User: What is the target, and where is the binding site?

Model: Calmodulin, the eukaryotic calcium sensor. The site spans both lobes, combining methionine-rich and aromatic surfaces with many acidic side chains.

User: The target sequence is MADQLTEEQIAEFKEAFSLFDKDGDGSITTKELGTVMRSLGQNPTEAELQDMINEVDADGNGTIDFPEFLNLMARKMKDTDSEEELKEAFKVFDKDQNGYISAADWRHVMTNLGEKLTDEEVDEMIREADVDGDGQVNYEEFVKMMMAK

The starting design, a 91-residue minibinder with three helices, is MIRIFVRVLIAVIRHQFRQLQEAARGADELTRKRLGFAIRQYDRTVAQFRRSEDSDGSDEEKDEVADRIFDKLLRIIRRIPHLQELVAEQQ

Folding the sequences together gives this model.
């Protein structure tokens, strides 16, 4: 699994790597590894970064070429939970900061953000997410439902 | 529901990027390039979803694409906190 990257993933990794390959020589510094990874949605700790650097830079030359970076990403990349980021993003729906999203909130915000939902689509979301039957959606529970898809 | 979930995620990420772009006015070139990279990946992902929705594919085929798009959008939203921090360092 760690060695099966799609062509699309490889292209994305190359683009991110290239942001830091200032000389165009196909390498980045080990100091830049963490920043490249964060540009790709990874959030390694300093200890994790040091372990990765030790693994890929055994010769101690302070640089990482793209094949080494690609191999590292294939083995170390984590699909970490995005739940907290999504909850924070959902505050745009909750103008009163009460933790609930009404049908009117859904329509208003989605229209303003350019993703207008039909009345049927809004009703479907509320029906699936309104476990209490009160016509409002607890957005933290909605986020959990999205993550469980 | 998965295609509706994708549209919701598209909207909330669009909101986040609009706020980041406003906050990044006057940021240095590297910061703008990193934000631009994230926005380009988001735009490409949205375009993939739109092409699928406009296609002649079955509902099952469209749901399969939407499932992959949803995962891509989740990876994009994980970048938001670091971009927010990067932009805040310019203040």

How should I read the outcomes?

Model: Structures and binding changes alike are computed by a model, not measured. Each step is compared with the parent, the best design so far. Mutated residues belong to the binder, and the partners they touch belong to the target.

User: Gain, loss or no change from M1F/R18S/D67E/R78I? Arg78 hydrogen-bonds to the Gly41 and Thr80 backbones, Asp67 pairs with Lys149, Met1 touches Met125, and Arg18 grazes Leu113.

Model: A predicted loss. Ile78 keeps only packing contacts, and the Lys149 salt bridge goes. Lost polar contacts may contribute, but no mutation is isolated.

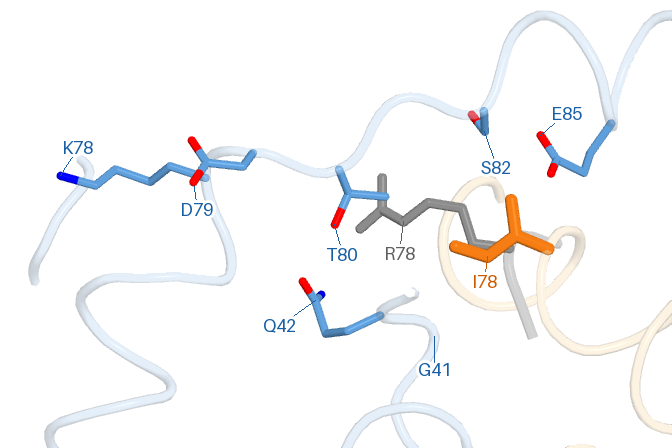
R78I (old side chain gray, new orange) beside the target's Gly41, Thr80 and Ser82 (blue). Here and below, any dashes link polar atoms that lie close in one sampled model; the description keeps to bonds found in a majority of the models.

User: Does R7K/A11S/R34K/D71N weaken or strengthen predicted binding? Arg7 pairs with Glu115 and Glu121, and Asp71 with Lys149; Ala11 touches Met110 and Leu113, and Arg34 touches Phe20.

Model: Neither; predicted binding is steady. Lys7 retains the Glu121 bridge, Ser11 still meets Leu113, and Lys34 stays against Phe20. Similar size and charge probably preserve the fit.

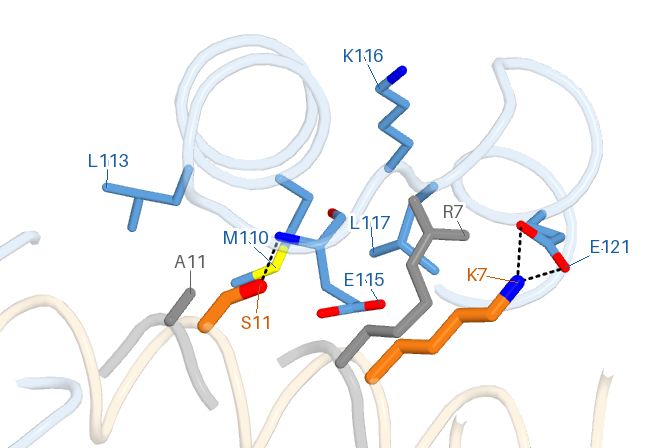
R7K and A11S near the target's Leu113, Glu115 and Glu121.

User: Val12 sits against Ala89, Phe90 and Phe93, and Arg50 pairs with Glu115. Is V12W/R50H predicted to bind more tightly than the parent?

Model: No; predicted binding is weaker. Trp12 gains no partners despite its bulk, suggesting crowding, and His50 loses the salt bridge.

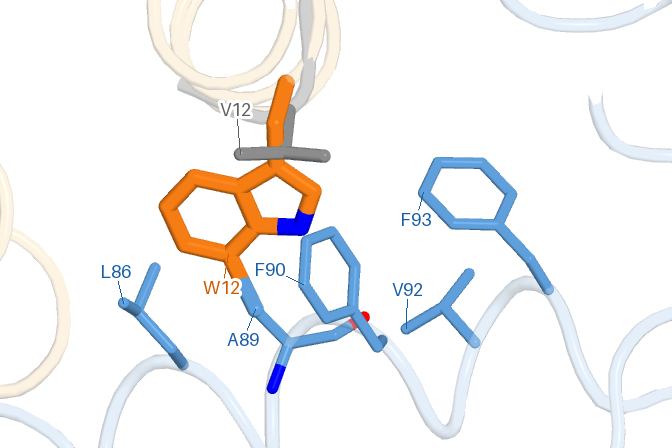
V12W beside the target's Ala89, Phe90 and Phe93.

User: Characterise the outcome of R34S/D67Y/R78L/H82T. The old residues contact Phe20, Lys149, the Gly41 and Thr80 backbones, and Arg38, respectively.

Model: Essentially unchanged binding is predicted. Leu78 lies against Thr80, Ser82 and Glu85, while Thr82 hydrogen-bonds to Arg38's backbone, perhaps offsetting losses. The polar contacts of Asp67 and Arg78 seem dispensable here.

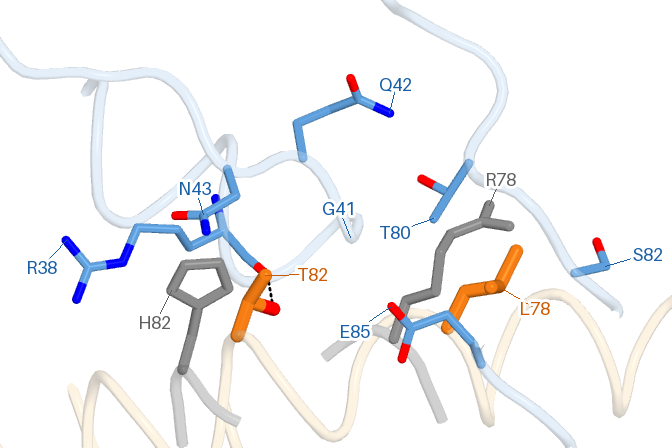
R78L and H82T near the target's Arg38, Thr80 and Glu85.

User: What's the verdict on I4Q/R14S/R44L/R50I? Ile4 touches Glu121 and Met125, Arg14 and Arg50 pair with Glu115, and Arg44 with Glu15.

Model: Neutral, by prediction. Gln4 still meets Met125, but all three salt bridges disappear. They may contribute little because water competes for those charges.

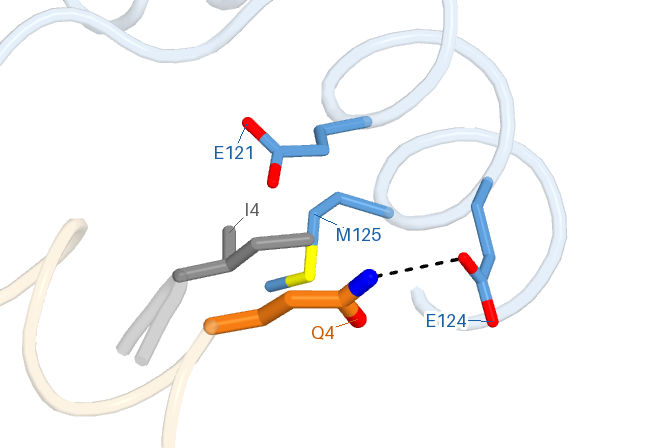
I4Q beside the target's Glu121 and Met125.

User: Describe how I2T/Q48H/R50S/R79M is predicted to bind compared with the parent. Ile2 touches Lys149, Gln48 hydrogen-bonds to Glu8, Arg50 pairs with Glu115, and Arg79 contacts Glu12, Ser39 and Leu40.

Model: It is predicted to bind more tightly and becomes the parent. The first three positions largely lose contact, Met79 rests on Leu40, and the binder's Lys72 picks up Glu12. Methionine may suit that leucine better than a charged group does, though all four share the credit.

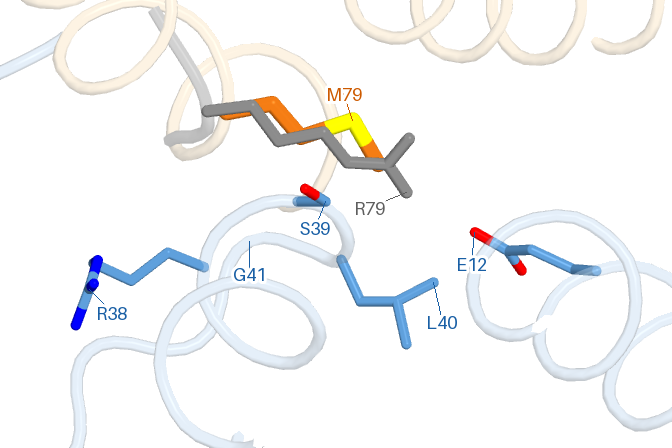
R79M near the target's Glu12, Ser39 and Leu40.

User: Gain, loss or no change from F5I/Q41N? Phe5 touches Phe142, Met145, Met146 and Lys149; Gln41 hydrogen-bonds to Glu15.

Model: A predicted loss. Ile5 reaches only Met146, and Asn41 misses the hydrogen bond. The smaller side chain probably underfills a methionine-lined pocket suited to an aromatic ring.

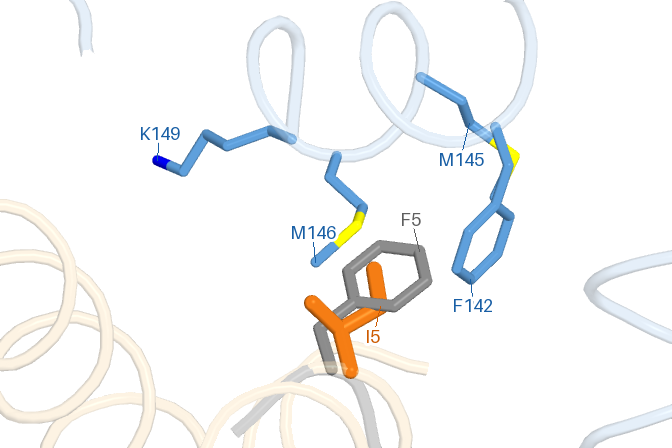
F5I beside the target's Phe142, Met145 and Met146.

User: Does V8W/K72Y weaken or strengthen predicted binding? Val8 meets Phe90, Met110, Met125 and Phe142, while Lys72 pairs with Glu12.

Model: Neither, in the model. Trp8 extends to Ile126, Ala129 and Val137, and Tyr72 hydrogen-bonds to Glu12. The pocket apparently has room, but filling it brings no net gain in this pairing.

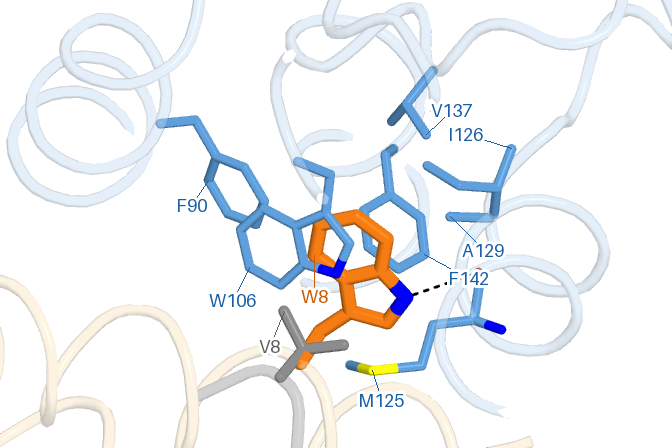
V8W among the target's Phe90, Trp106, Met125 and Phe142.

User: Leu9 touches Leu86 and Met146, and Ala11 touches Met110 and Leu113. Is L9V/A11V expected to bind more tightly?

Model: No, predicted binding is essentially unchanged. Both valines keep those partners, and Val11 adds Glu115. These modest nonpolar swaps seem to preserve the fit.

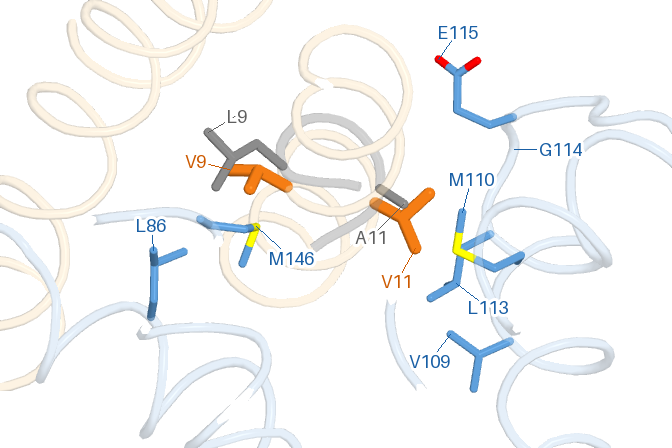
L9V and A11V near the target's Leu86, Met110, Leu113 and Met146.

User: Characterise the outcome of F70I/R78Y. Phe70 lies against Met146; Arg78 hydrogen-bonds to Gly41, Thr80 and Ser82.

Model: Impaired binding is predicted. Ile70 loses target contact, and Tyr78 trades those hydrogen bonds for one to Asn43. The missing ring over Met146 is a plausible cause, though tyrosine may also fit poorly.

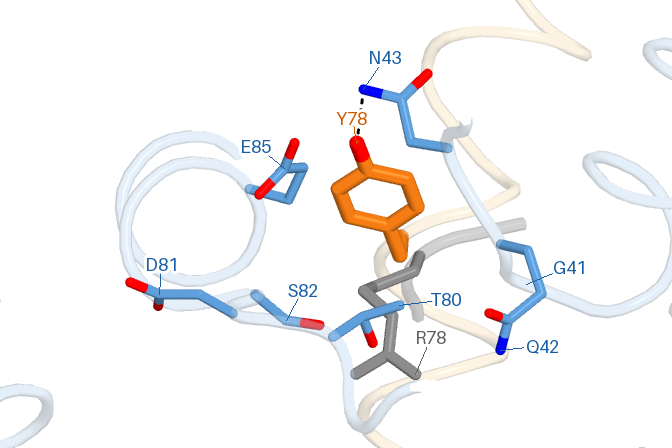
R78Y beside the target's Gly41, Asn43 and Thr80.

User: What's the verdict on D54Q/I77A? Asp54 has no lasting partner, and Ile77 touches Glu85 and Leu86.

Model: Neutral in the prediction. Gln54 stays free and Ala77 only brushes those partners, so isoleucine's bulk seems unnecessary.

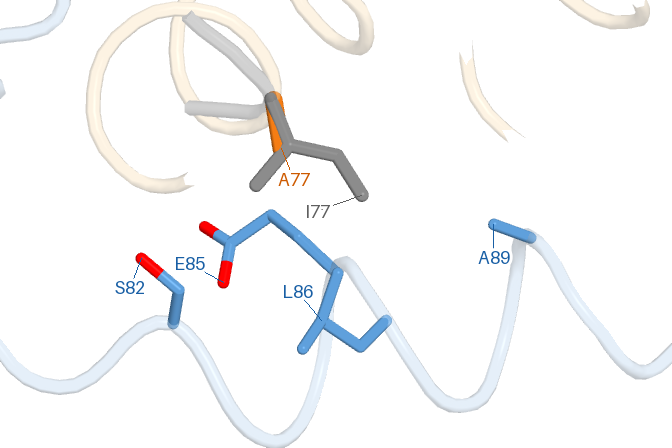
I77A near the target's Glu85 and Leu86.

User: Describe how Q16H/H82F compares with the parent. Gln16 touches Ala89, and His82 touches Arg38.

Model: Its predicted binding is tighter, so both mutations carry forward. His16 hydrogen-bonds to Ala89's backbone and reaches Val92, while Phe82 spreads across Thr35, Arg38 and Ser39. Broader coverage of either lobe could explain the gain.

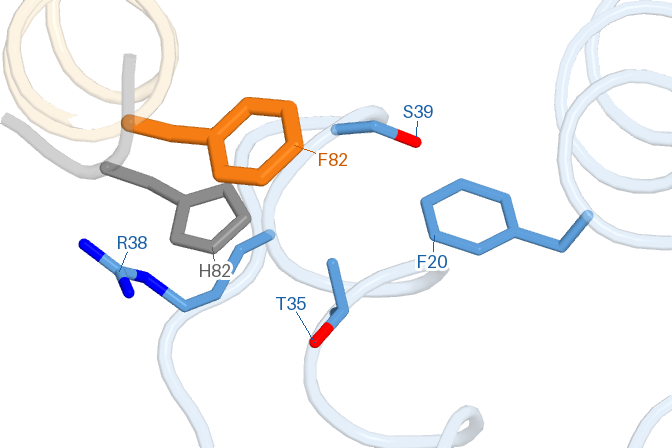
H82F against the target's Thr35, Arg38 and Ser39.

User: Gain, loss or no change from I4V/L30F/F70T/K72E? Ile4 touches Glu124 and Met125, Leu30 grazes Leu19, Phe70 meets Met146 and Lys149, and Lys72 pairs with Glu12.

Model: A predicted loss. Val4 keeps Met125 and Phe30 reaches Phe20, but Thr70 and Glu72 disengage. Removing Phe70 again accompanies a decline, and Glu72 may be repelled by the acidic surface.

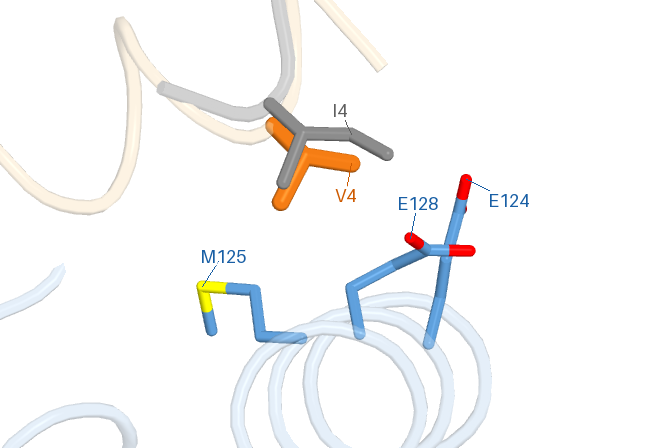
I4V beside the target's Glu124 and Met125.

User: Does V12F/I77Y weaken or strengthen predicted binding? Val12 touches Ala89, Phe90 and Phe93; Ile77 touches Glu85 and Leu86.

Model: It weakens predicted binding sharply. Phe12 reaches Trp106, Val109 and Met110. Tyr77 hydrogen-bonds to Ala89's backbone, while the binder's His16 loses that bond. Two larger rings probably disturb the seating, echoing V12W.

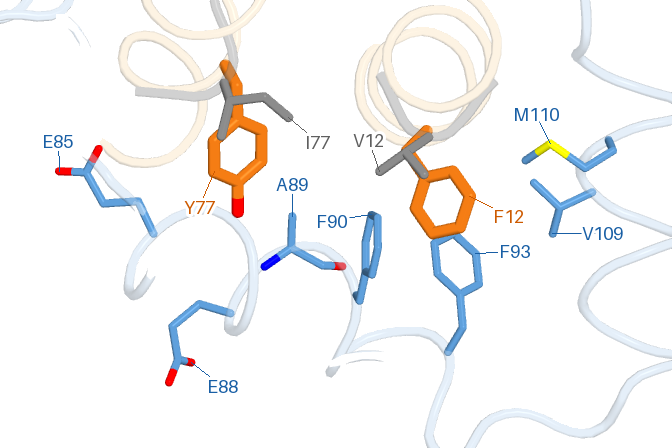
V12F and I77Y near the target's Ala89, Phe90 and Phe93.

User: Is R14K/D67S/I77N/F82L predicted to bind more tightly? Arg14 bonds to Leu113, Gly114 and Glu115, Asp67 pairs with Lys149, Ile77 touches Glu85 and Leu86, and Phe82 covers Thr35, Arg38 and Ser39.

Model: No; weaker binding is predicted. Lys14 and Ser67 lose their polar bonds, Asn77 hydrogen-bonds to Glu85's backbone, and Leu82 keeps its partners. All four positions tolerated earlier changes, so the contacts leave the cause unclear.

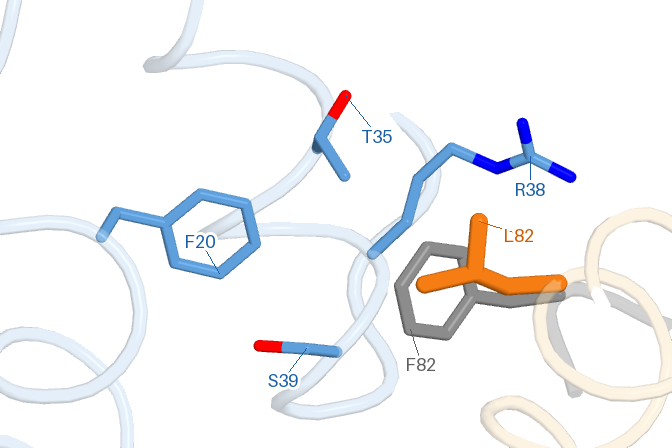
F82L beside the target's Thr35, Arg38 and Ser39.

User: Characterise the outcome of A11Y/R78Y. Ala11 touches Met110 and Leu113; Arg78 hydrogen-bonds to Gly41's backbone.

Model: Greatly impaired binding is predicted. Tyr11 contacts Phe93, Val109 and Leu113, and Tyr78 bonds to Ser82's backbone. Position 11 accepted serine and valine, so a ring probably crowds it, although R78Y also featured in an earlier loss.

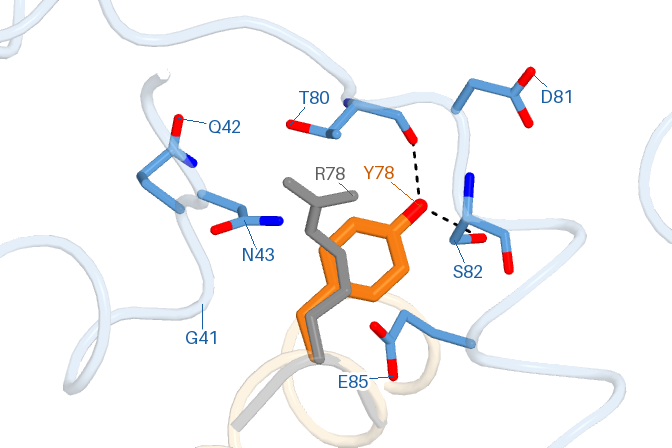
R78Y near the target's Gly41, Thr80 and Ser82.

User: What's the verdict on R34I/P81L? Arg34 touches Leu19 and Phe20, while Pro81 grazes Arg38 and Glu85.

Model: Favourable: predicted binding improves, and both mutations are kept. Ile34 meets Phe20 and Ser39, and Leu81 lies along Glu85 and Glu88. Isoleucine may suit the aromatic patch, and replacing proline may steady the helix; their effects aren't separated.

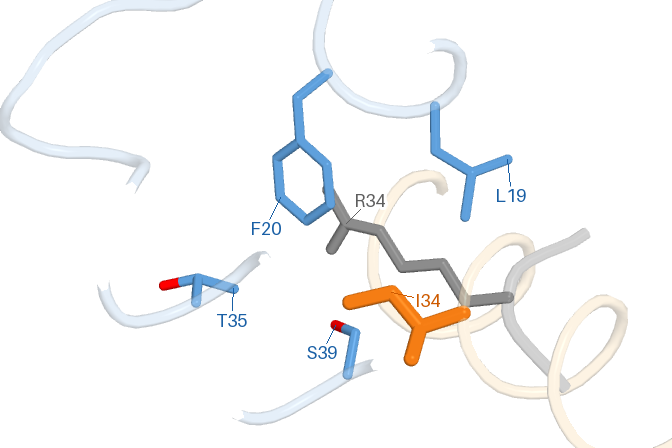
R34I beside the target's Phe20 and Ser39.

User: Which design is best overall?

Model: The one carrying I2T/Q16H/R34I/Q48H/R50S/R79M/P81L/H82F, with a confidently modelled interface and far better predicted binding than the start.

Its sequence is MTRIFVRVLIAVIRHHFRQLQEAARGADELTRKILGFAIRQYDRTVAHFSRSEDSDGSDEEKDEVADRIFDKLLRIIRMILFLQELVAEQQ

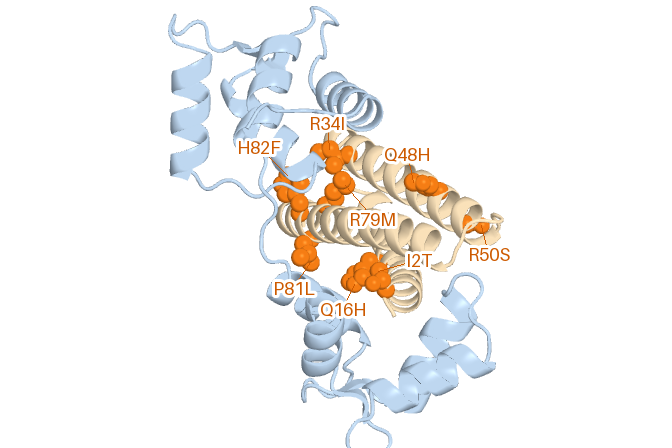
The final complex, with the target pale blue, the binder pale orange and the changed side chains as orange spheres.

User: What does this target want from a binder?

Model: The predictions favor a nonpolar first helix seated in calmodulin's C-terminal lobe: an aromatic at binder position 5, a hydrophobe of flexible size at 8, and compact residues at 11 and 12. They also favor keeping the binder's Phe70 against the target's Met146, and its His16 beside the target's Ala89.

Toward the N-terminal lobe, the binder's Phe37, never varied, is joined by nonpolar Ile34, Met79 and Phe82, with Leu81 facing the central helix. These additions arrived in groups, so individual credit is uncertain.

Several salt bridges appear expendable despite the target's acidity. The predictions argue against aromatic rings at binder positions 11 and 12, shrinking Phe5 or Phe70, and possibly tyrosine at 77 or 78 and a negative charge at 72.